Antibody variants against a phage envelope protein from Bacteroidota

A lysine on a loop between helices was the most distinctive residue of this site, flanked by aromatic rings and acidic side chains from the antibody. It belonged to a phage envelope protein from Bacteroidota, of which the sequence here may be a single domain.

Target: MFTLEQINEAHGKVKTGAGFPYFIKVIKALGVMRYEAYIKDGHIDYYGIHNHIVKASATYEPLVIANNVKKEKFKTELLAHQQGKTDFLTFIKMCAQVGIDKWVICMDKMTCTYYDQAGNEILVEDIPPV

Starting antibody Fv: VH: QVQLVQSGAEVKKPGASVKVSCKAFGYTFTKYLIHWVRQAPGQGLEWVGWIFPGDGDTNYAQKFQGRVTMTRDTSISTAYMELSRLRSDDTAVYYCARLDGKPTTLSIWGQGTMVTVSS VL: DIQMTQSPSSVSASVGDRVTIACRASESIIKGLNWYQQRPGKAPQLLIYAASNLESGVPSRFSGSGSGTDFTLTINSLQPEDFATYYCQQRFSGPWTFGGGTKLEIK

Predicted starting complex, target first:
């Protein structure tokens, strides 16, 4: 059963170094089937088989998630962030302002899906292979 | 291998301009930011700005706004930083770097370019 | 802008010593801190990212810790090649900012 410590060892590589697809490969091998990262406060829930759940606690003070979703603005700002043009806090605040509640990484599908607070899919992206 | 190779040392007089080049090898130049960081003799590191070669977008530190221009030529995978109205306190080694790109990238620094401003 | 304060500004130590270098952010940057090593006459090189993660190829004698505003870089059992200047740096919010550096000198 995977632990928070194992996930944390892998997680840091997302920001620099080995890269996000490599992080996904590592945690998938640990048995993670999906995880949900919440914009409100940065907490993350990792899901495995047999209802195994590992929770990573909030990392910043809670943000208010807008009720109205601004999908086209989100797409534009997400691209800018993926290019490295915006810092972490600017990106997270933008997500909250345009109505993004969470993103979900699905290991079966190798996708990242962004949701609003009502559970509607706002955007689906494929995770590139390593 | 991924690397950044910079132009040679420059000596300039106050009031002149300098243009430093940074040629990229071993990766898709248009996909990653190029940062410029300088270091005055005996001093620490100071961020100057970045350029995104894919579209030419730039972001400059407020201290350099109005005096720095960053450009690129994608046909030769080369980024440029031009600093105008030079003064003696612009004397520094200027580095180009990929410090914080996409998660799949390594952190790469150019070898540095010494720019000396003296009267 | 977020200010990064490093201490000490210099430290003298011997091969085999354990050294700890501190970096403090003027406001919380969570784990958004990087450490760089710069040897004399060379460009800086990334050592540690996201506070505690070693860059590929960095020896295990280096470690980073901290979250929020207070961070440390620790070097266990110093080697001759570790005598260099170390910088912390943040990109969590606002412009990129570096600490003033800590020069590690052989005693």
């Amino acid at each position: 059963m995977f632990t928070l410590e194992q996930i944390n060892e892998a997680h840091g590589k997302v920001k620099t170094g080995a890269g996000f697809p490599y992080f996904i490969k590592v945690i998938k091998a640990l048995g993670v089937m999906r995880y949900e990262a919440y914009i409100k406060d940065g907490h993350i829930d990792y899901y495995g088989i047999h209802n195994h759940i590992v929770k990573a606690s909030a990392t910043y003070e809670p943000l208010v998630i807008a009720n109205n979703v601004k999908k086209e603005k989100f797409k534009t700002e997400l691209l800018a962030h993926q290019q490295g043009k915006t810092d972490f806090l600017t990106f997270i605040k933008m997500c909250a302002q345009v109505g993004i509640d969470k993103w979900v990484i699905c290991m079966d599908k190798m996708t990242c899906t962004y949701y609003d607070q009502a559970g509607n899919e706002i955007l689906v992206e494929d995770i590139p292979p390593v | 291998q991924v690397q950044l190779v910079q132009s040679g040392a420059e000596v300039k007089k106050p009031g002149a301009s300098v243009k430093v080049s940074c040629k990229a090898f071993g990766y898709t130049f248009t996909k990653y930011l190029i940062h410029w960081v300088r270091q005055a003799p005996g001093q620490g590191l100071e961020w100057v700005g970045w350029i995104f070669p894919g579209d030419g977008d730039t972001n400059y530190a407020q201290k350099f706004q109005g005096r720095v221009t960053m450009t690129r030529d994608t046909s030769i995978s080369t980024a440029y930083m031009e600093l105008s109205r030079l003064r003696s306190d612009d004397t520094a080694v200027y580095y180009c770097a990929r410090l914080d790109g996409k998660p799949t990238t390594l952190s790469i620094w150019g070898q540095g370019t010494m720019v000396t401003v003296s009267s | 802008d977020i200010q990064m304060t490093q201490s000490p500004s210099s430290v003298s130590a011997s091969v085999g010593d354990r050294v700890t270098i501190a970096c403090r952010a003027s406001e919380s940057i969570i784990k958004g801190l990087n450490w760089y090593q710069q040897r004399p006459g060379k460009a800086p090189q990334l050592l540690i990212y996201a506070a505690s993660n070693l860059e590929s190829g960095v020896p295990s004698r280096f470690s980073g810790s901290g979250s929020g505003t207070d961070f440390t870089l620790t070097i266990n059992s110093l080697q001759p090649e570790d005598f260099a200047t170390y910088y912390c740096q943040q990109r969590f919010s606002g412009p990129w900012t570096f600490g003033g550096g800590t020069k590690l000198e052989i005693k």

Every structure and outcome came from computational prediction, and none from laboratory measurement. Antibody residues are marked HC for heavy chain or LC for light chain and numbered sequentially along each chain; unmarked residues belong to the target.

That lysine was Lys85. At the start, HC Trp50 and HC Phe52 lay against it, while HC Asp55 and HC Asp57 formed salt bridges with it. Farther along the target, LC Gly94 made a backbone hydrogen bond to Asp87, and LC Phe92 rested on Phe88 and Leu89. Each round was built on the current lead and compared with it.

Round 1. LC S93R was predicted to impair binding. The serine, in CDR-L3, had sat against Leu89, and with arginine the complex could not be placed reliably. A long, charged side chain may have suited this hydrophobic neighbor poorly. The starting design remained the current lead.

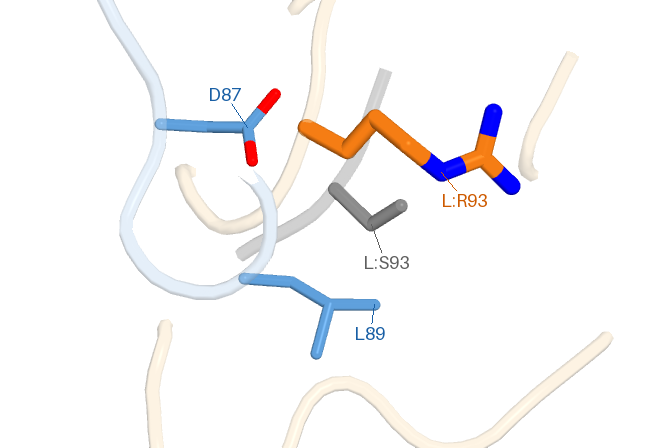
LC S93R is overlaid on the earlier pose, with the old side chain gray, the new one orange, and target Asp87 and Leu89 blue. These views use one predicted model apiece and draw its polar contacts as dashes; the text goes by what most predictions agree on, which may be fewer bonds.

Round 2. HC W50R with LC N53P was computed to be unfavorable. The tryptophan had covered Lys85 and the asparagine had met Gly12, but the variant gave no trustworthy arrangement to inspect. Arginine could have repelled the lysine, or proline could have distorted CDR-L2. Their effects were not separated, and both were dropped.

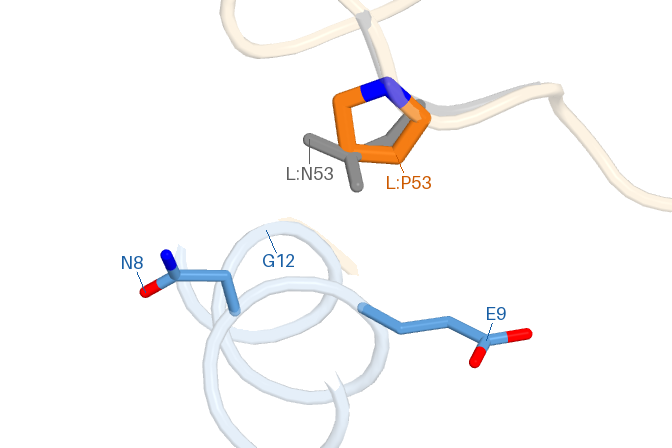
LC N53P is superimposed on the earlier pose beside target Asn8, Glu9 and Gly12.

Round 3. HC T104Q was predicted to be helpful. The threonine, in CDR-H3, had made no consistent contact, whereas glutamine grazed His81, Gly84 and Thr86. The antibody shifted, and packing was lost between HC Asp57 and Lys85 and between LC Tyr49 and Lys13. The longer polar side chain plausibly helped by reaching the target loop, and the mutation was kept.

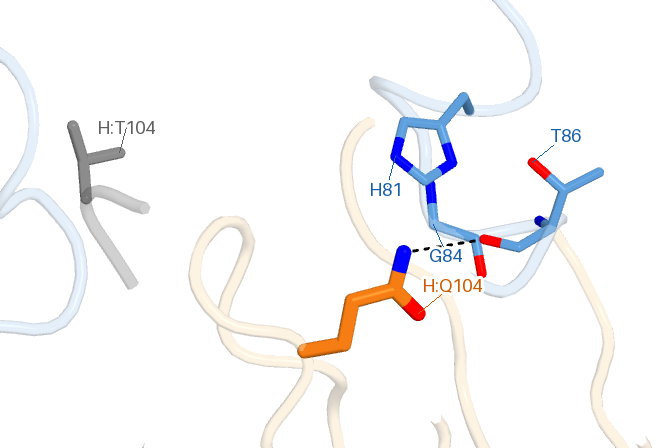
HC T104Q appears with target His81, Gly84 and Thr86, with the old binder laid onto the new pose.

Round 4. With HC G101K, the antibody was predicted to bind more tightly. Glycine had offered no lasting contact from this CDR-H3 position; lysine brushed Gln82, and elsewhere LC Ile30 settled against Tyr60. Added reach or a less flexible loop may have mattered, though so light a contact left the cause uncertain. This became the current lead.

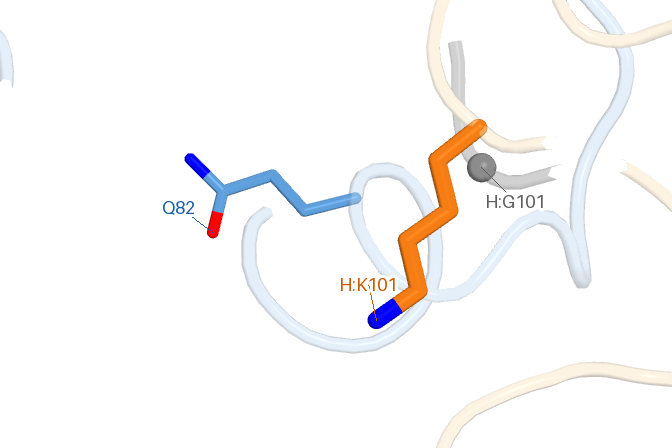
HC G101K is shown beside target Gln82.

Round 5. LC G94L was predicted to be severely harmful. The backbone hydrogen bond to Asp87 survived, but the antibody moved. HC Gln104 and LC Arg91 lost hydrogen bonds to the backbones of His81 and Gly84, respectively, and LC Ile30 left Tyr60. Leucine probably needed room that this part of CDR-L3 lacked, so glycine stayed.

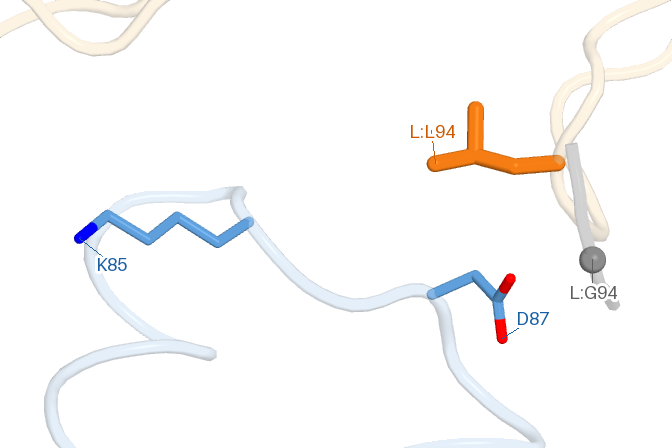
LC G94L is drawn with target Lys85 and Asp87.

Round 6. HC K102Q together with LC G32F was computed to be favorable. The HC lysine had skimmed Ala18, Gly19 and Phe20, and glutamine still skimmed Gly19 and Phe20. In CDR-L1, the new phenylalanine lay against Phe88, where glycine had made no stable contact. HC Lys101 also gained packing against Gln83, while HC Gln104 lost its bond to His81. The aromatic pairing was an appealing explanation, but neither mutation was tested alone. Both were carried forward.

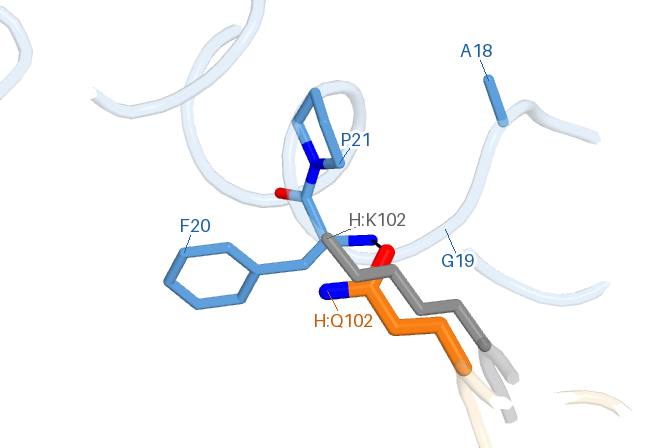
HC K102Q is shown near target Ala18, Gly19, Phe20 and Pro21.

Round 7. LC Y49W was predicted to be harmless, with no clear gain. This framework tyrosine had leaned on Lys15 and hydrogen-bonded to its backbone; tryptophan leaned on Val14 instead. HC Gln104 regained its bond to His81, while HC Lys101 came away from Gln83. The exchanges may have roughly cancelled, and the current lead kept tyrosine.

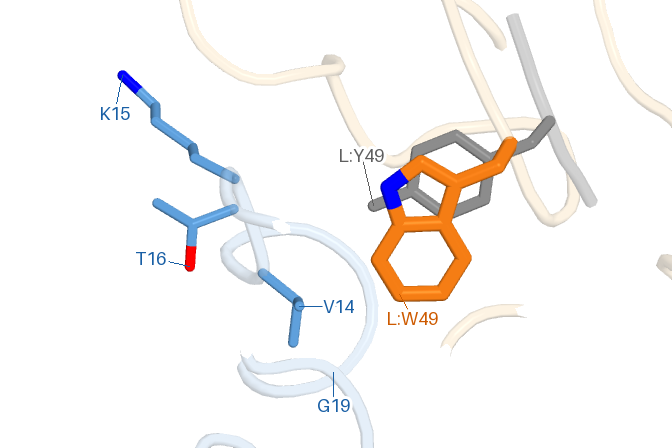
LC Y49W appears among target Val14, Lys15, Thr16 and Gly19.

Round 8. LC L54G left predicted binding about the same. The CDR-L2 leucine had no regular contact with the target, and glycine only just reached Lys15. LC Tyr49 moved its hydrogen bond from the backbone of Lys15 to that of Val14 and stopped resting on Lys15. The leucine side chain seemed to contribute little, and the mutation was not retained.

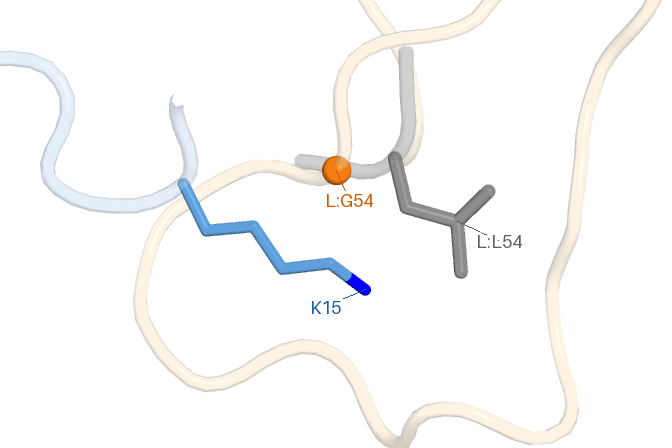
LC L54G is drawn beside target Lys15.

Round 9. LC L54Y was computed to be neutral. Unlike leucine, tyrosine made a glancing contact with Gly12. HC Gln104 and LC Asn53 gained hydrogen bonds to the backbones of His81 and His11, respectively, but LC Tyr49 lost its bond to Lys15 and HC Lys101 left Gln83. With both tiny and bulky replacements tolerated, this position looked peripheral. Leucine stayed.

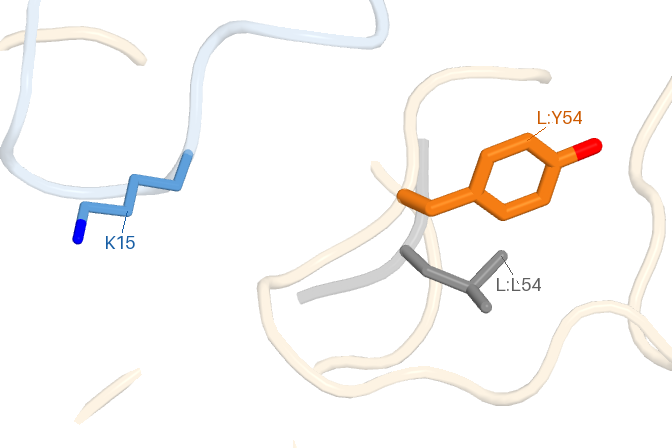
LC L54Y is shown with target Lys15.

Round 10. HC K101L with LC R91N was predicted to improve binding. Leucine lay against Gln83 as lysine had, suggesting that this contact needed no charge. The LC arginine had bonded to the Gly84 backbone and pressed against Asp87, whereas asparagine merely brushed Asp87 and Phe88. LC Tyr49 also lost its hydrogen bond to Lys15. These contacts did not explain the gain, and neither mutation could be credited alone. The pair entered the current lead.

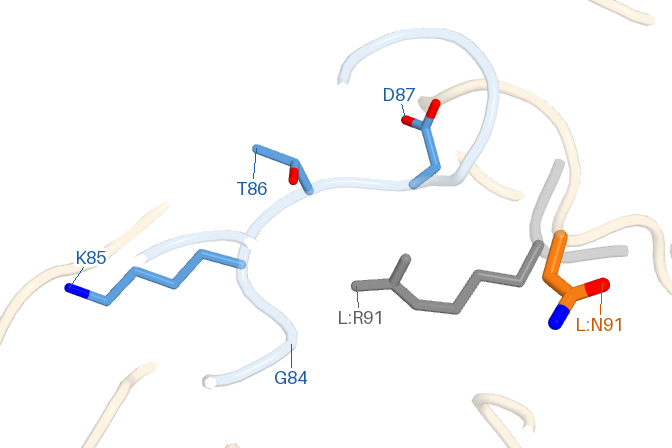
LC R91N appears alongside target Gly84, Lys85, Thr86 and Asp87.

Round 11. The variant carrying HC D100E and HC L101G was predicted to bind more weakly. Aspartate had formed a salt bridge with Lys15 and leucine had met Gln83; neither replacement held a contact, although LC Ile30 picked up Tyr60. Glutamate preserved the charge, but its extra length may have misplaced it. Glycine had already fared worse than lysine at the other position, so either mutation could have contributed. Both were discarded.

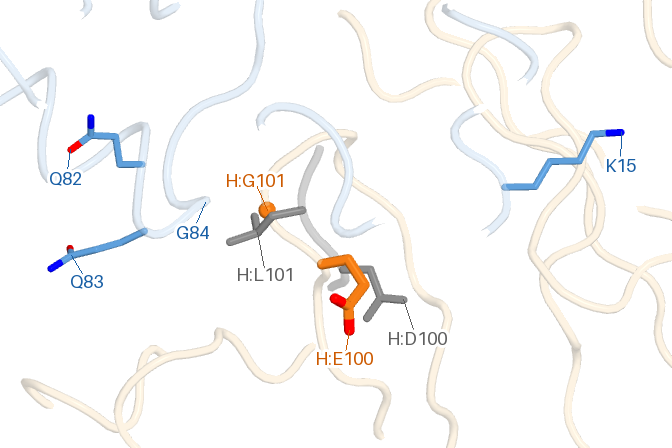
HC L101G and HC D100E are shown with target Lys15, Gln82, Gln83 and Gly84.

Round 12. HC Q104K plus LC F32V was computed to be strongly unfavorable. The glutamine had by then been hydrogen-bonded to the Thr86 backbone; lysine bonded instead to the backbone and side chain of His81. Valine lost phenylalanine's contact with Phe88, although LC Ile30 moved against that ring. Losing the aromatic pairing, redirecting the polar contact, or both could have been responsible. The current lead was unchanged.

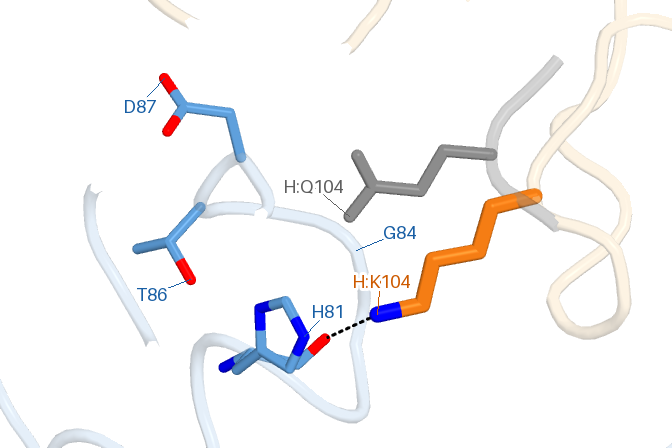
HC Q104K is drawn with target His81, Gly84, Thr86 and Asp87.

Round 13. HC T105Y was predicted to be harmful. The CDR-H3 threonine had nestled against Lys15, while tyrosine found no persistent partner. The ring was perhaps too large to occupy the same space, and threonine was retained.

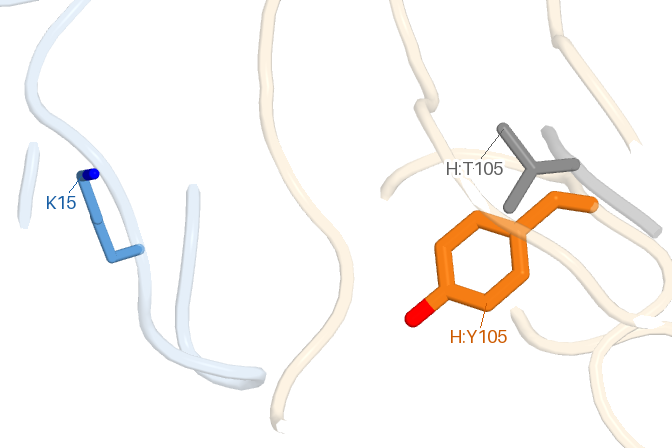
HC T105Y appears next to target Lys15.

Round 14. HC L33Y with HC L101H was predicted to impair binding greatly. HC Leu33, in CDR-H1, had fitted against Gly84 and Lys85, and HC Leu101 against Gln83. The variant yielded no dependable model of the complex. Bulkier, more polar rings may have crowded this loop, but the blame could not be divided. Neither mutation was kept.

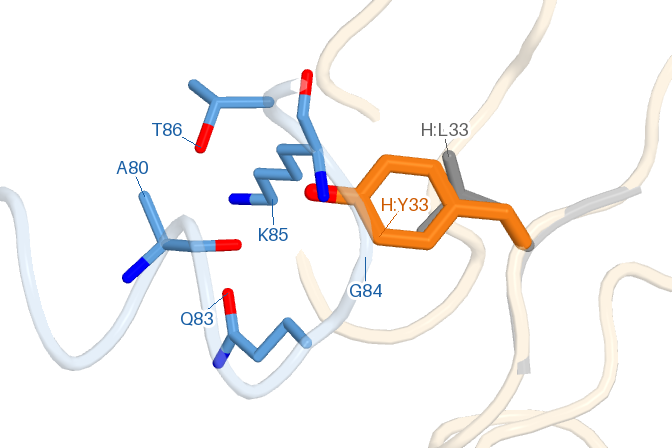
HC L33Y is overlaid on the earlier pose near target Ala80, Gln83, Gly84, Lys85 and Thr86.

The best of the series was the round 10 design, which differed from the start by HC G101L, HC K102Q, HC T104Q, LC G32F and LC R91N. It was predicted to bind far more tightly than the start, with a confidently modelled interface.

Its sequence: VH: QVQLVQSGAEVKKPGASVKVSCKAFGYTFTKYLIHWVRQAPGQGLEWVGWIFPGDGDTNYAQKFQGRVTMTRDTSISTAYMELSRLRSDDTAVYYCARLDLQPQTLSIWGQGTMVTVSS VL: DIQMTQSPSSVSASVGDRVTIACRASESIIKFLNWYQQRPGKAPQLLIYAASNLESGVPSRFSGSGSGTDFTLTINSLQPEDFATYYCQQNFSGPWTFGGGTKLEIK

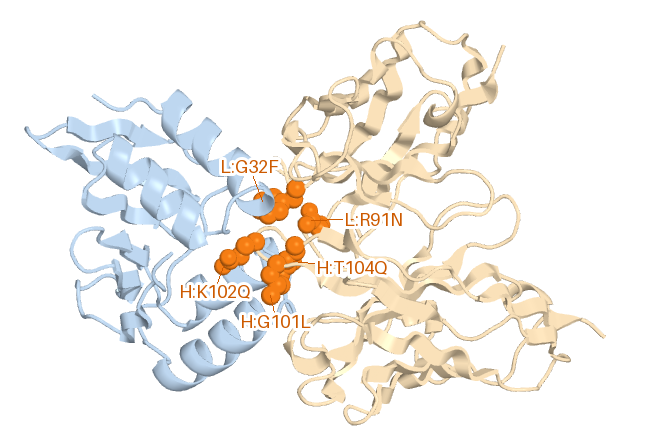
The whole final complex shows the target in pale blue, the binder in pale orange, and the side chains that differ from the start as orange spheres.

The predictions favored a binder that surrounded Lys85 with aromatics at HC 50 and 52 and aspartates at HC 55 and 57. Along the same stretch, leucines at HC 33, 99 and 101 covered Gln83 and Gly84, and a neutral glutamine at HC 104 reached the Thr86 backbone. Phe88 and Leu89 were met by phenylalanines at LC 32 and 92, with small residues at LC 93 and 94. Lys15 was served by the charges of HC Asp100 and LC Glu55, with HC Pro103, HC Thr105 and LC Tyr49 packed around it. Several of these positions were never varied, so their roles rested on modelled contacts alone.

The predictions argued against arginine at LC 93, leucine at LC 94, glycine at HC 101 and tyrosine at HC 105. Less certainly, because the mutations came in pairs, they also discouraged disturbing the residues around Lys85, the salt bridge from HC Asp100, the glutamine at HC 104 or the ring at LC 32.